# Shaping a nanobody against an RND transporter

The surface our binder covers is a patch of loops and short strands on an RND transporter protein from Pseudomonadota. It offers exposed backbone for hydrogen bonds and a cluster of methionines for nonpolar packing. The binder is a nanobody of 112 residues, numbered sequentially along its chain, as is the target.

The target sequence: MKAINTTLQAAILAAAFLAGAPAMADHDGHGQQAMSVVADTADGEIKKVDKPSGKLTIKHGELKNLGMGAMTMVFRVKDAAMLDKVKAGDKVRFTVENANGAMTVTAIEVAK

The starting nanobody: EVQLVESGGGLVQAGGSLRLSCVASGITNRIFNGAWYRQPPGNERDWVATILGDETYYADSVKGRFTVSRDNAKNTLYLQMNSLEPEDTATYYCWDRLFNIWGQGTLVTVSS

Backbone model:
């Protein structure tokens, strides 16, 4: 039985280095292997917009490239202006990037 | 060729515990990012838990009872399953994000 699975996942080669220079002691060896960024796109519903902390709570569909099923989850946003584009109850399509476990929304669009 | 082998399944009474292992062969010098899925008899494969970098994620149905973990020295993912219930009966599969491959599965049967 070879490792056969037709689940096609787009390989993500967008290299986004999230390590800040000032946090030298916090950059251990794990960051080297996670230098590639895994990106995924899903549909979801905004459950909460937390402008003070720069976060969105989204009930989202499957994130296949990240190996996660549907769930409700808190995301950081790349650009605080995204928080002004959505409100609780909005149906959205969004792109998330994962780098070393950090989940960040990099694009978001309200669906009709 | 990278291959995944799950083990640790078996028959257990409700309320019991099991620890599943997923050993990857044919690769070294990486951080094992991956997930556990399960397929109940006659049903579709459901997401259970994911480990990406230092973060873990769980389906609502298992949160608080199951713990995914990694031993990178052994190139192994674990799934600790506590407080097992009959609805946890399924074949459990390991998934390797890097290679997008699956193991053969290990059967867990929970009896009342």
């Amino acid at each position: 039985m070879k490792a056969i699975n037709t689940t096609l996942q787009a390989a993500i080669l967008a290299a986004a280095f999230l390590a800040g220079a000032p946090a030298m002691a916090d950059h251990d060896g794990h960051g080297q292997q996670a230098m590639s960024v895994v990106a995924d796109t899903a549909d979801g519903e905004i459950k909460k917009v937390d402008k003070p902390s720069g976060k969105l709570t989204i009930k989202h569909g499957e994130l296949k490239n990240l190996g996660m099923g549907a769930m409700t989850m808190v995301f950081r946003v790349k650009d605080a202006a995204m928080l002004d584009k959505v409100k609780a109850g909005d149906k959205v399509r969004f792109t998330v990037e994962n780098a070393n476990g950090a989940m960040t929304v990099t694009a978001i669009e309200v669906a009709k | 060729e990278v291959q995944l082998v799950e083990s640790g399944g078996g028959l257990v009474q409700a309320g019991g515990s099991l620890r599943l292992s997923c050993v990857a062969s044919g690769i070294t010098n990486r951080i094992f990012n991956g997930a556990w899925y399960r397929q109940p008899p006659g049903n579709e494969r459901d997401w259970v838990a994911t480990i990406l970098g230092d973060e873990t994620y769980y389906a609502d149905s298992v949160k608080g009872r199951f713990t995914v973990s990694r031993d990178n020295a052994k190139n192994t993912l674990y799934l600790q399953m506590n407080s097992l219930e009959p609805e946890d009966t399924a074949t459990y599969y390991c998934w390797d994000r890097l290679f997008n491959i699956w193991g053969q599965g290990t059967l867990v049967t929970v009896s009342s």

All the structures and effects we discuss are model predictions, and none has been checked by experiment.

At the outset, binder Tyr37, Trp47 and Thr50 gather around target Gly67, with Trp47 and Thr50 hydrogen bonding to its backbone. Binder Leu52 and Trp95 rest against target Leu66, while binder Arg97 meets target Val38. Binder Tyr57 lies across target Met68, Met73 and Met103.

Each candidate carries one change and is compared with the parent, the best design so far.

## The rim and the loop around target Leu66

We begin in CDR3 with Asn100→Lys, which is predicted to strengthen binding. The binder's asparagine has no stable partner, whereas the lysine just reaches target Asn65 in a shifted pose. A longer, positively charged side chain may suit this polar edge, though so light a contact is thin evidence. This candidate becomes the parent.

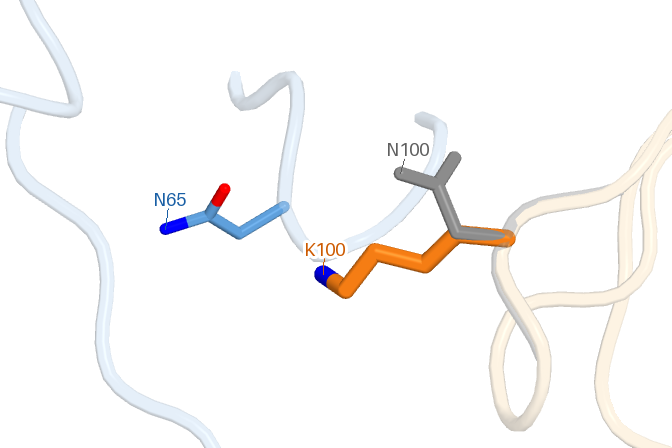
Binder Asn100→Lys beside target Asn65, with the old side chain in gray, the new one in orange and the target in blue. Dashes in these pictures mark polar contacts in a single prediction; the text goes by what most predictions agree on, which may be fewer bonds.

In CDR1, Asn29→Lys is predicted to leave binding about the same. The pose shifts, but neither side chain settles against the target, so the added charge has no evident partner. We keep the parent.

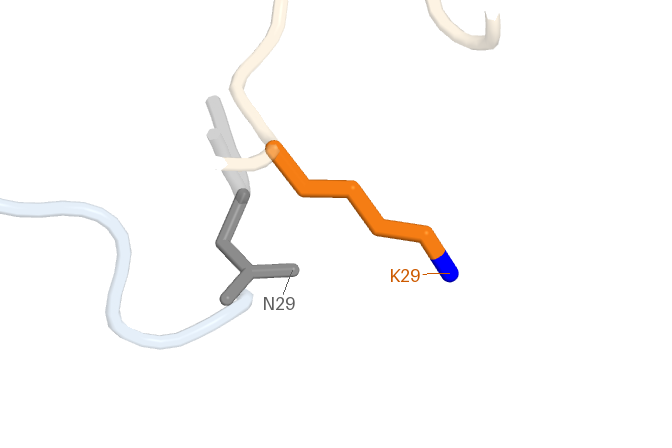
Binder Asn29→Lys, with no target residue near enough to draw.

With Leu52→Ser in CDR2, the candidate is predicted to bind worse. Leucine packs against target Leu66, a natural pairing of nonpolar side chains. Serine is short and polar, and it keeps no lasting contact as the pose shifts. The lost packing is the likely cost.

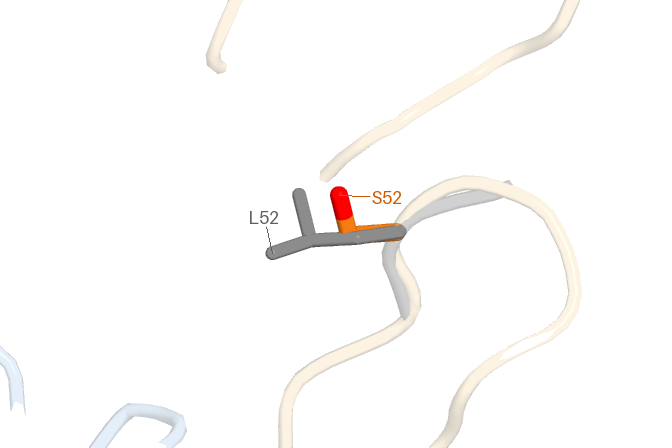
Binder Leu52→Ser, with no target residue close enough to appear.

Back in CDR3, Arg97→Tyr is expected to hurt badly. In the parent, the flexible arginine lies against target Val38. With tyrosine, no reliable bound arrangement emerges, so we have no new contacts to read. A broad, stiff ring may be hard to accommodate here.

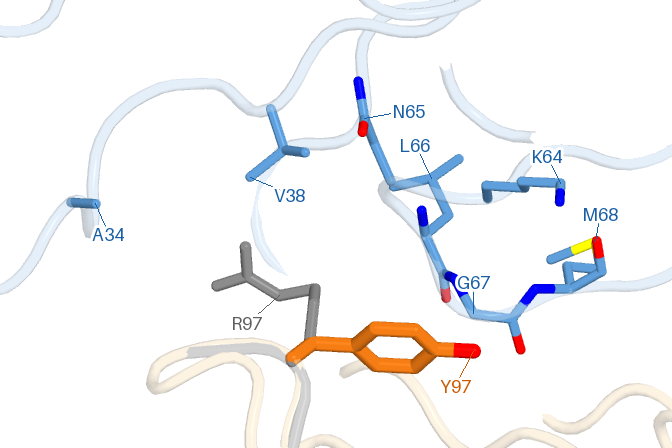
Binder Arg97→Tyr laid onto the parent's pose, near target Val38, Asn65, Leu66 and Gly67.

Gly53→Leu, in CDR2, is predicted to weaken binding. The glycine brushes target Asn100 and Gly101, and those touches vanish when leucine arrives and the pose shifts. Glycine permits close approach and unusual backbone angles, and the loop may need either freedom.

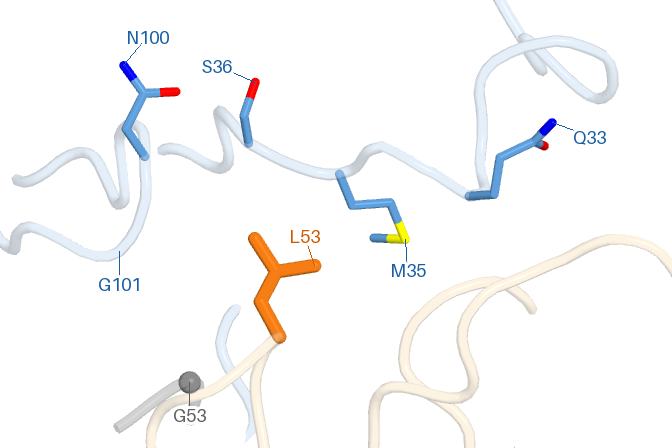
Binder Gly53→Leu near target Gln33, Ser36, Asn100 and Gly101.

We return to binder position 100 with Lys100→Ser, which is expected to hurt. The pose shifts, and serine loses the lysine's light touch on target Asn65. Lysine is now favored over both asparagine and serine, suggesting that reach or charge matters, although we cannot tell which.

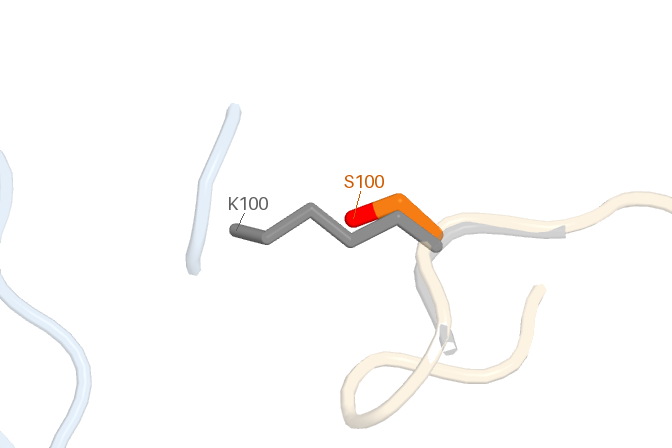
Binder Lys100→Ser, with no target residue within drawing range.

## The methionine patch and the flanking loops

Tyr57→Asn, in CDR2, gives a candidate predicted to bind worse. In the current parent, the tyrosine ring covers target Met68, Met71 and Met73. Methionine's pliable, sulfur-containing side chain fits well against an aromatic face. Asparagine offers no such surface, and the binder adopts a different pose in which this residue only grazes target Asn100.

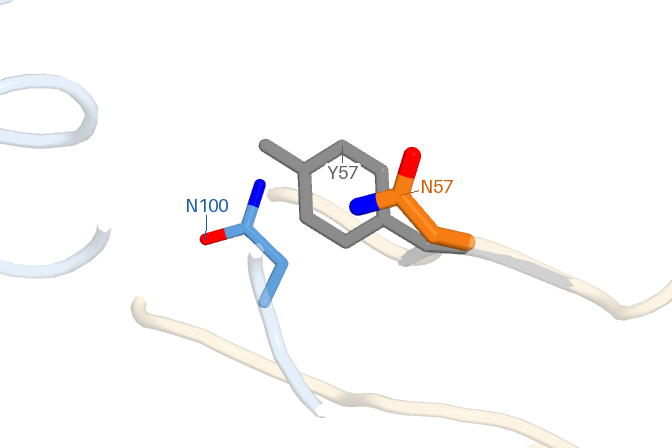
Binder Tyr57→Asn beside target Asn100.

Next comes Arg97→Ile in CDR3, predicted to weaken binding. Isoleucine keeps the contact with target Val38 and adds target Leu66, while binder Lys100 settles more closely on target Asn65. But in the shifted pose, binder Trp95 comes off Leu66. These contacts give no clear reason for the result, and they warn us that extra nonpolar packing at one position need not improve the whole interface.

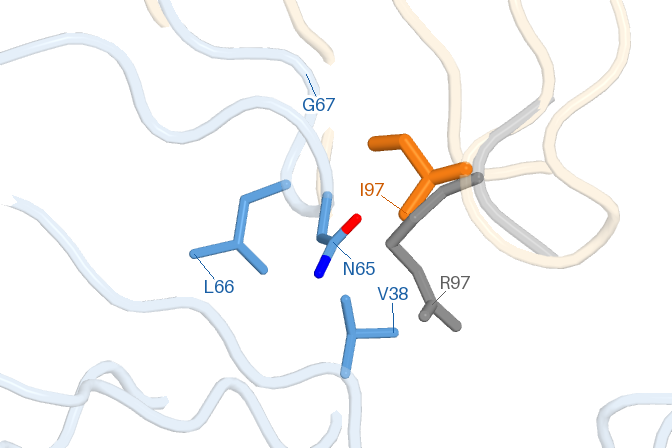
Binder Arg97→Ile among target Val38, Asn65, Leu66 and Gly67.

Tyr57→Asp is predicted to make the nanobody bind worse. Aspartate forms a hydrogen bond to target Asn98, but in a different pose, where position 57 has left the methionines. A small charged group is a poor match for that nonpolar patch, and the new bond apparently does not make up for the ring.

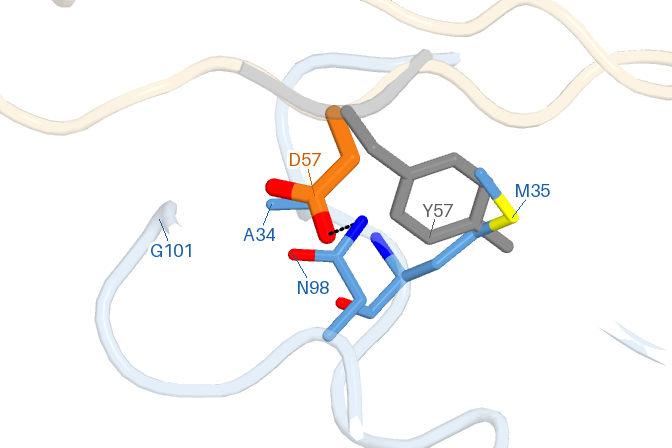
Binder Tyr57→Asp near target Ala34, Met35, Asn98 and Gly101.

In CDR3, Leu98→Val is expected to hurt. The pose shifts, yet neither residue holds a contact with the target, so the contacts leave this unexplained. Valine branches closer to the backbone and might alter the loop's shape.

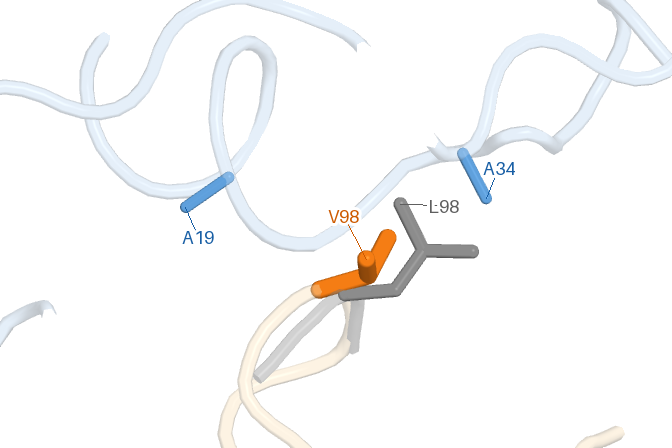
Binder Leu98→Val near target Ala19 and Ala34.

Glu55→Gln, in CDR2, is predicted to improve binding. Both residues merely skim target Gly101, though the pose shifts. The change removes a negative charge while preserving size, so a neutral amide may be easier to hold beside this loop, but no new contact confirms that. This candidate becomes the parent, carrying Gln55 and Lys100.

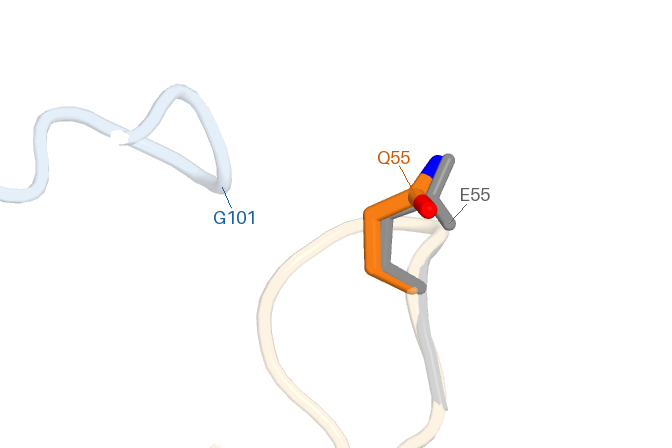
Binder Glu55→Gln beside target Gly101.

For Phe99→Met in CDR3, we see essentially no change in predicted binding. Despite a shift in pose, neither side chain engages the target consistently, which may explain why either nonpolar residue serves. The parent stays.

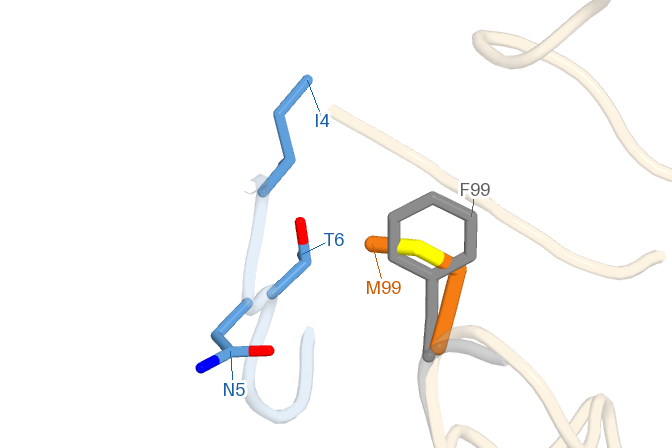
Binder Phe99→Met near target Ile4, Asn5 and Thr6.

## The faces on either side of target Gly67

Tyr57→Ser is predicted to weaken binding sharply. The parent's ring now spans target Met68, Met71, Met73 and Met103, while the serine candidate finds no dependable pose. Serine retains a hydroxyl, but that evidently cannot stand in for the broad surface of tyrosine.

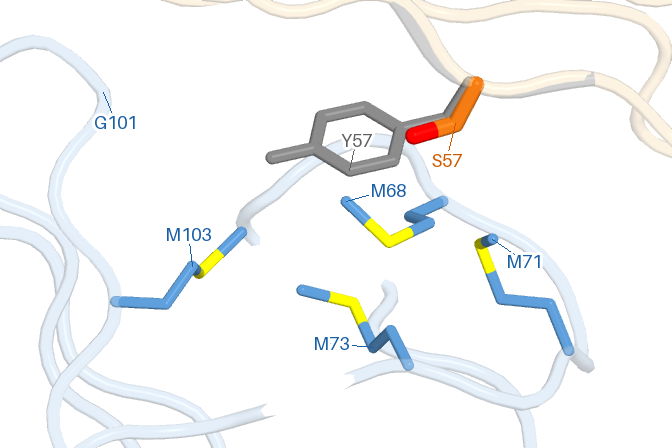
Binder Tyr57→Ser laid onto the parent's pose, facing target Met68, Met71, Met73 and Met103.

With Tyr57→Met, the candidate is predicted to bind far worse. Again, the parent's packing on the methionines gives way to an uncertain placement. Since this replacement is itself nonpolar, hydrophobicity alone seems insufficient. Taken together, the changes at position 57 point to the value of a flat, rigid ring.

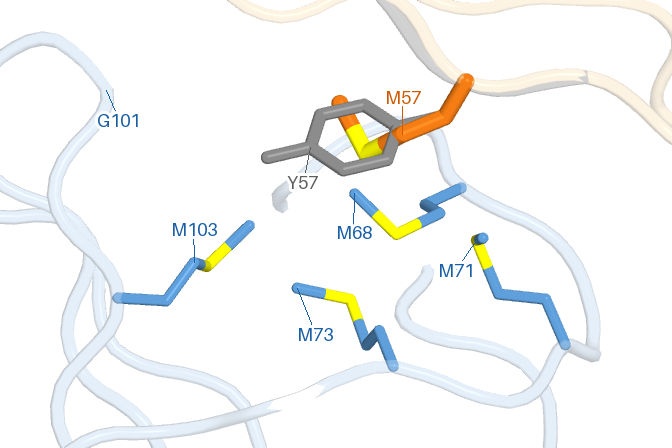
Binder Tyr57→Met laid onto the parent's pose, against target Met68, Met71, Met73 and Met103.

In CDR3, Arg97→Thr is expected to help greatly. Position 97 trades target Val38 for target Leu66, and binder Trp95 leaves target Leu66 and Gly67. As the pose shifts, CDR1 joins in: binder Asn29 packs against target Gln32, binder Ile31 meets target Asn100, and binder Asn33 hydrogen bonds to that same asparagine.

Isoleucine also reaches Leu66 from this position, in an earlier parent, yet is predicted to hurt, so that contact is unlikely to be the whole explanation. More plausibly, the smaller, partly polar threonine lets the binder settle where CDR1 can engage, which the bulkier replacements do not achieve. We take this candidate as the parent.

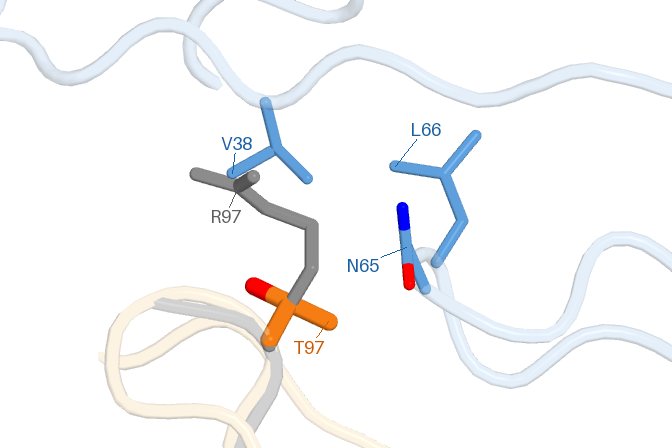
Binder Arg97→Thr near target Val38, Asn65 and Leu66.

Leu52→Asp, in CDR2, is predicted to weaken binding severely. In this parent, leucine packs against target Leu66 and Asn98. Aspartate loses both and only skims target Gly101, with the binder in a different pose. As with serine, we infer that the site needs nonpolar bulk, and a charge beside Leu66 may add to the cost.

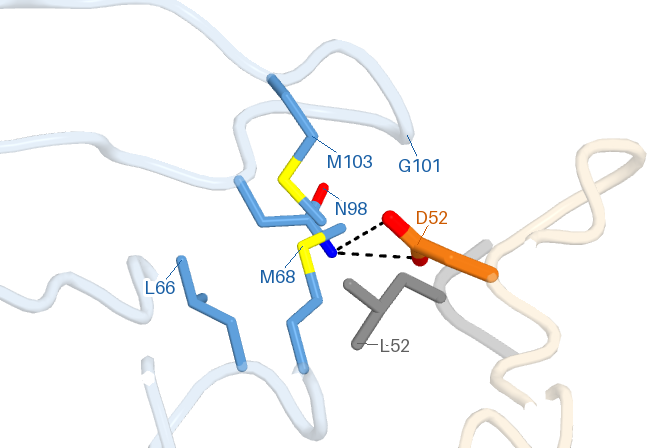
Binder Leu52→Asp among target Leu66, Met68, Asn98, Gly101 and Met103.

## The whole interface

The best design overall carries Glu55→Gln, Arg97→Thr and Asn100→Lys. It is predicted to bind far better than the starting nanobody, and its interface is modelled with confidence.

Its sequence: EVQLVESGGGLVQAGGSLRLSCVASGITNRIFNGAWYRQPPGNERDWVATILGDQTYYADSVKGRFTVSRDNAKNTLYLQMNSLEPEDTATYYCWDTLFKIWGQGTLVTVSS

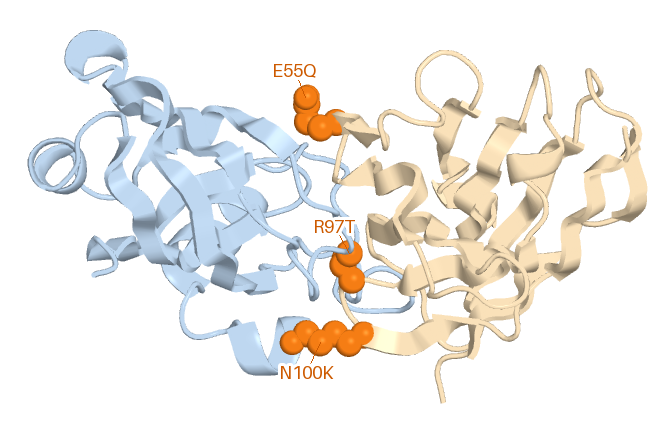
The final complex, with the target in pale blue, the binder in pale orange and the side chains that differ from the start as orange spheres.

So what does this target want? The predictions favor a grip on its loop from Asn65 to Gly69. Binder Trp47 and Thr50 hydrogen bond to the backbone of target Gly67, Tyr37 to that of Met68, and Trp95 to that of Asn65. These binder positions are never varied here, so their importance is inferred from the structure alone.

Around that grip, the predictions favor the aromatic Tyr57 over the target's methionines and the nonpolar Leu52 against target Leu66. They favor a small, partly polar threonine at binder position 97, in a pose where CDR1 reaches target Gln32, Ala34 and Asn100. At the binder's rim, they prefer glycine at 53, neutral glutamine at 55, leucine at 98 and the long lysine at 100.

The changes to avoid, by the same predictions, are small polar or acidic residues at binder positions 52 and 57, a flexible chain in place of the Tyr57 ring, added bulk at 53, and tyrosine or isoleucine at 97.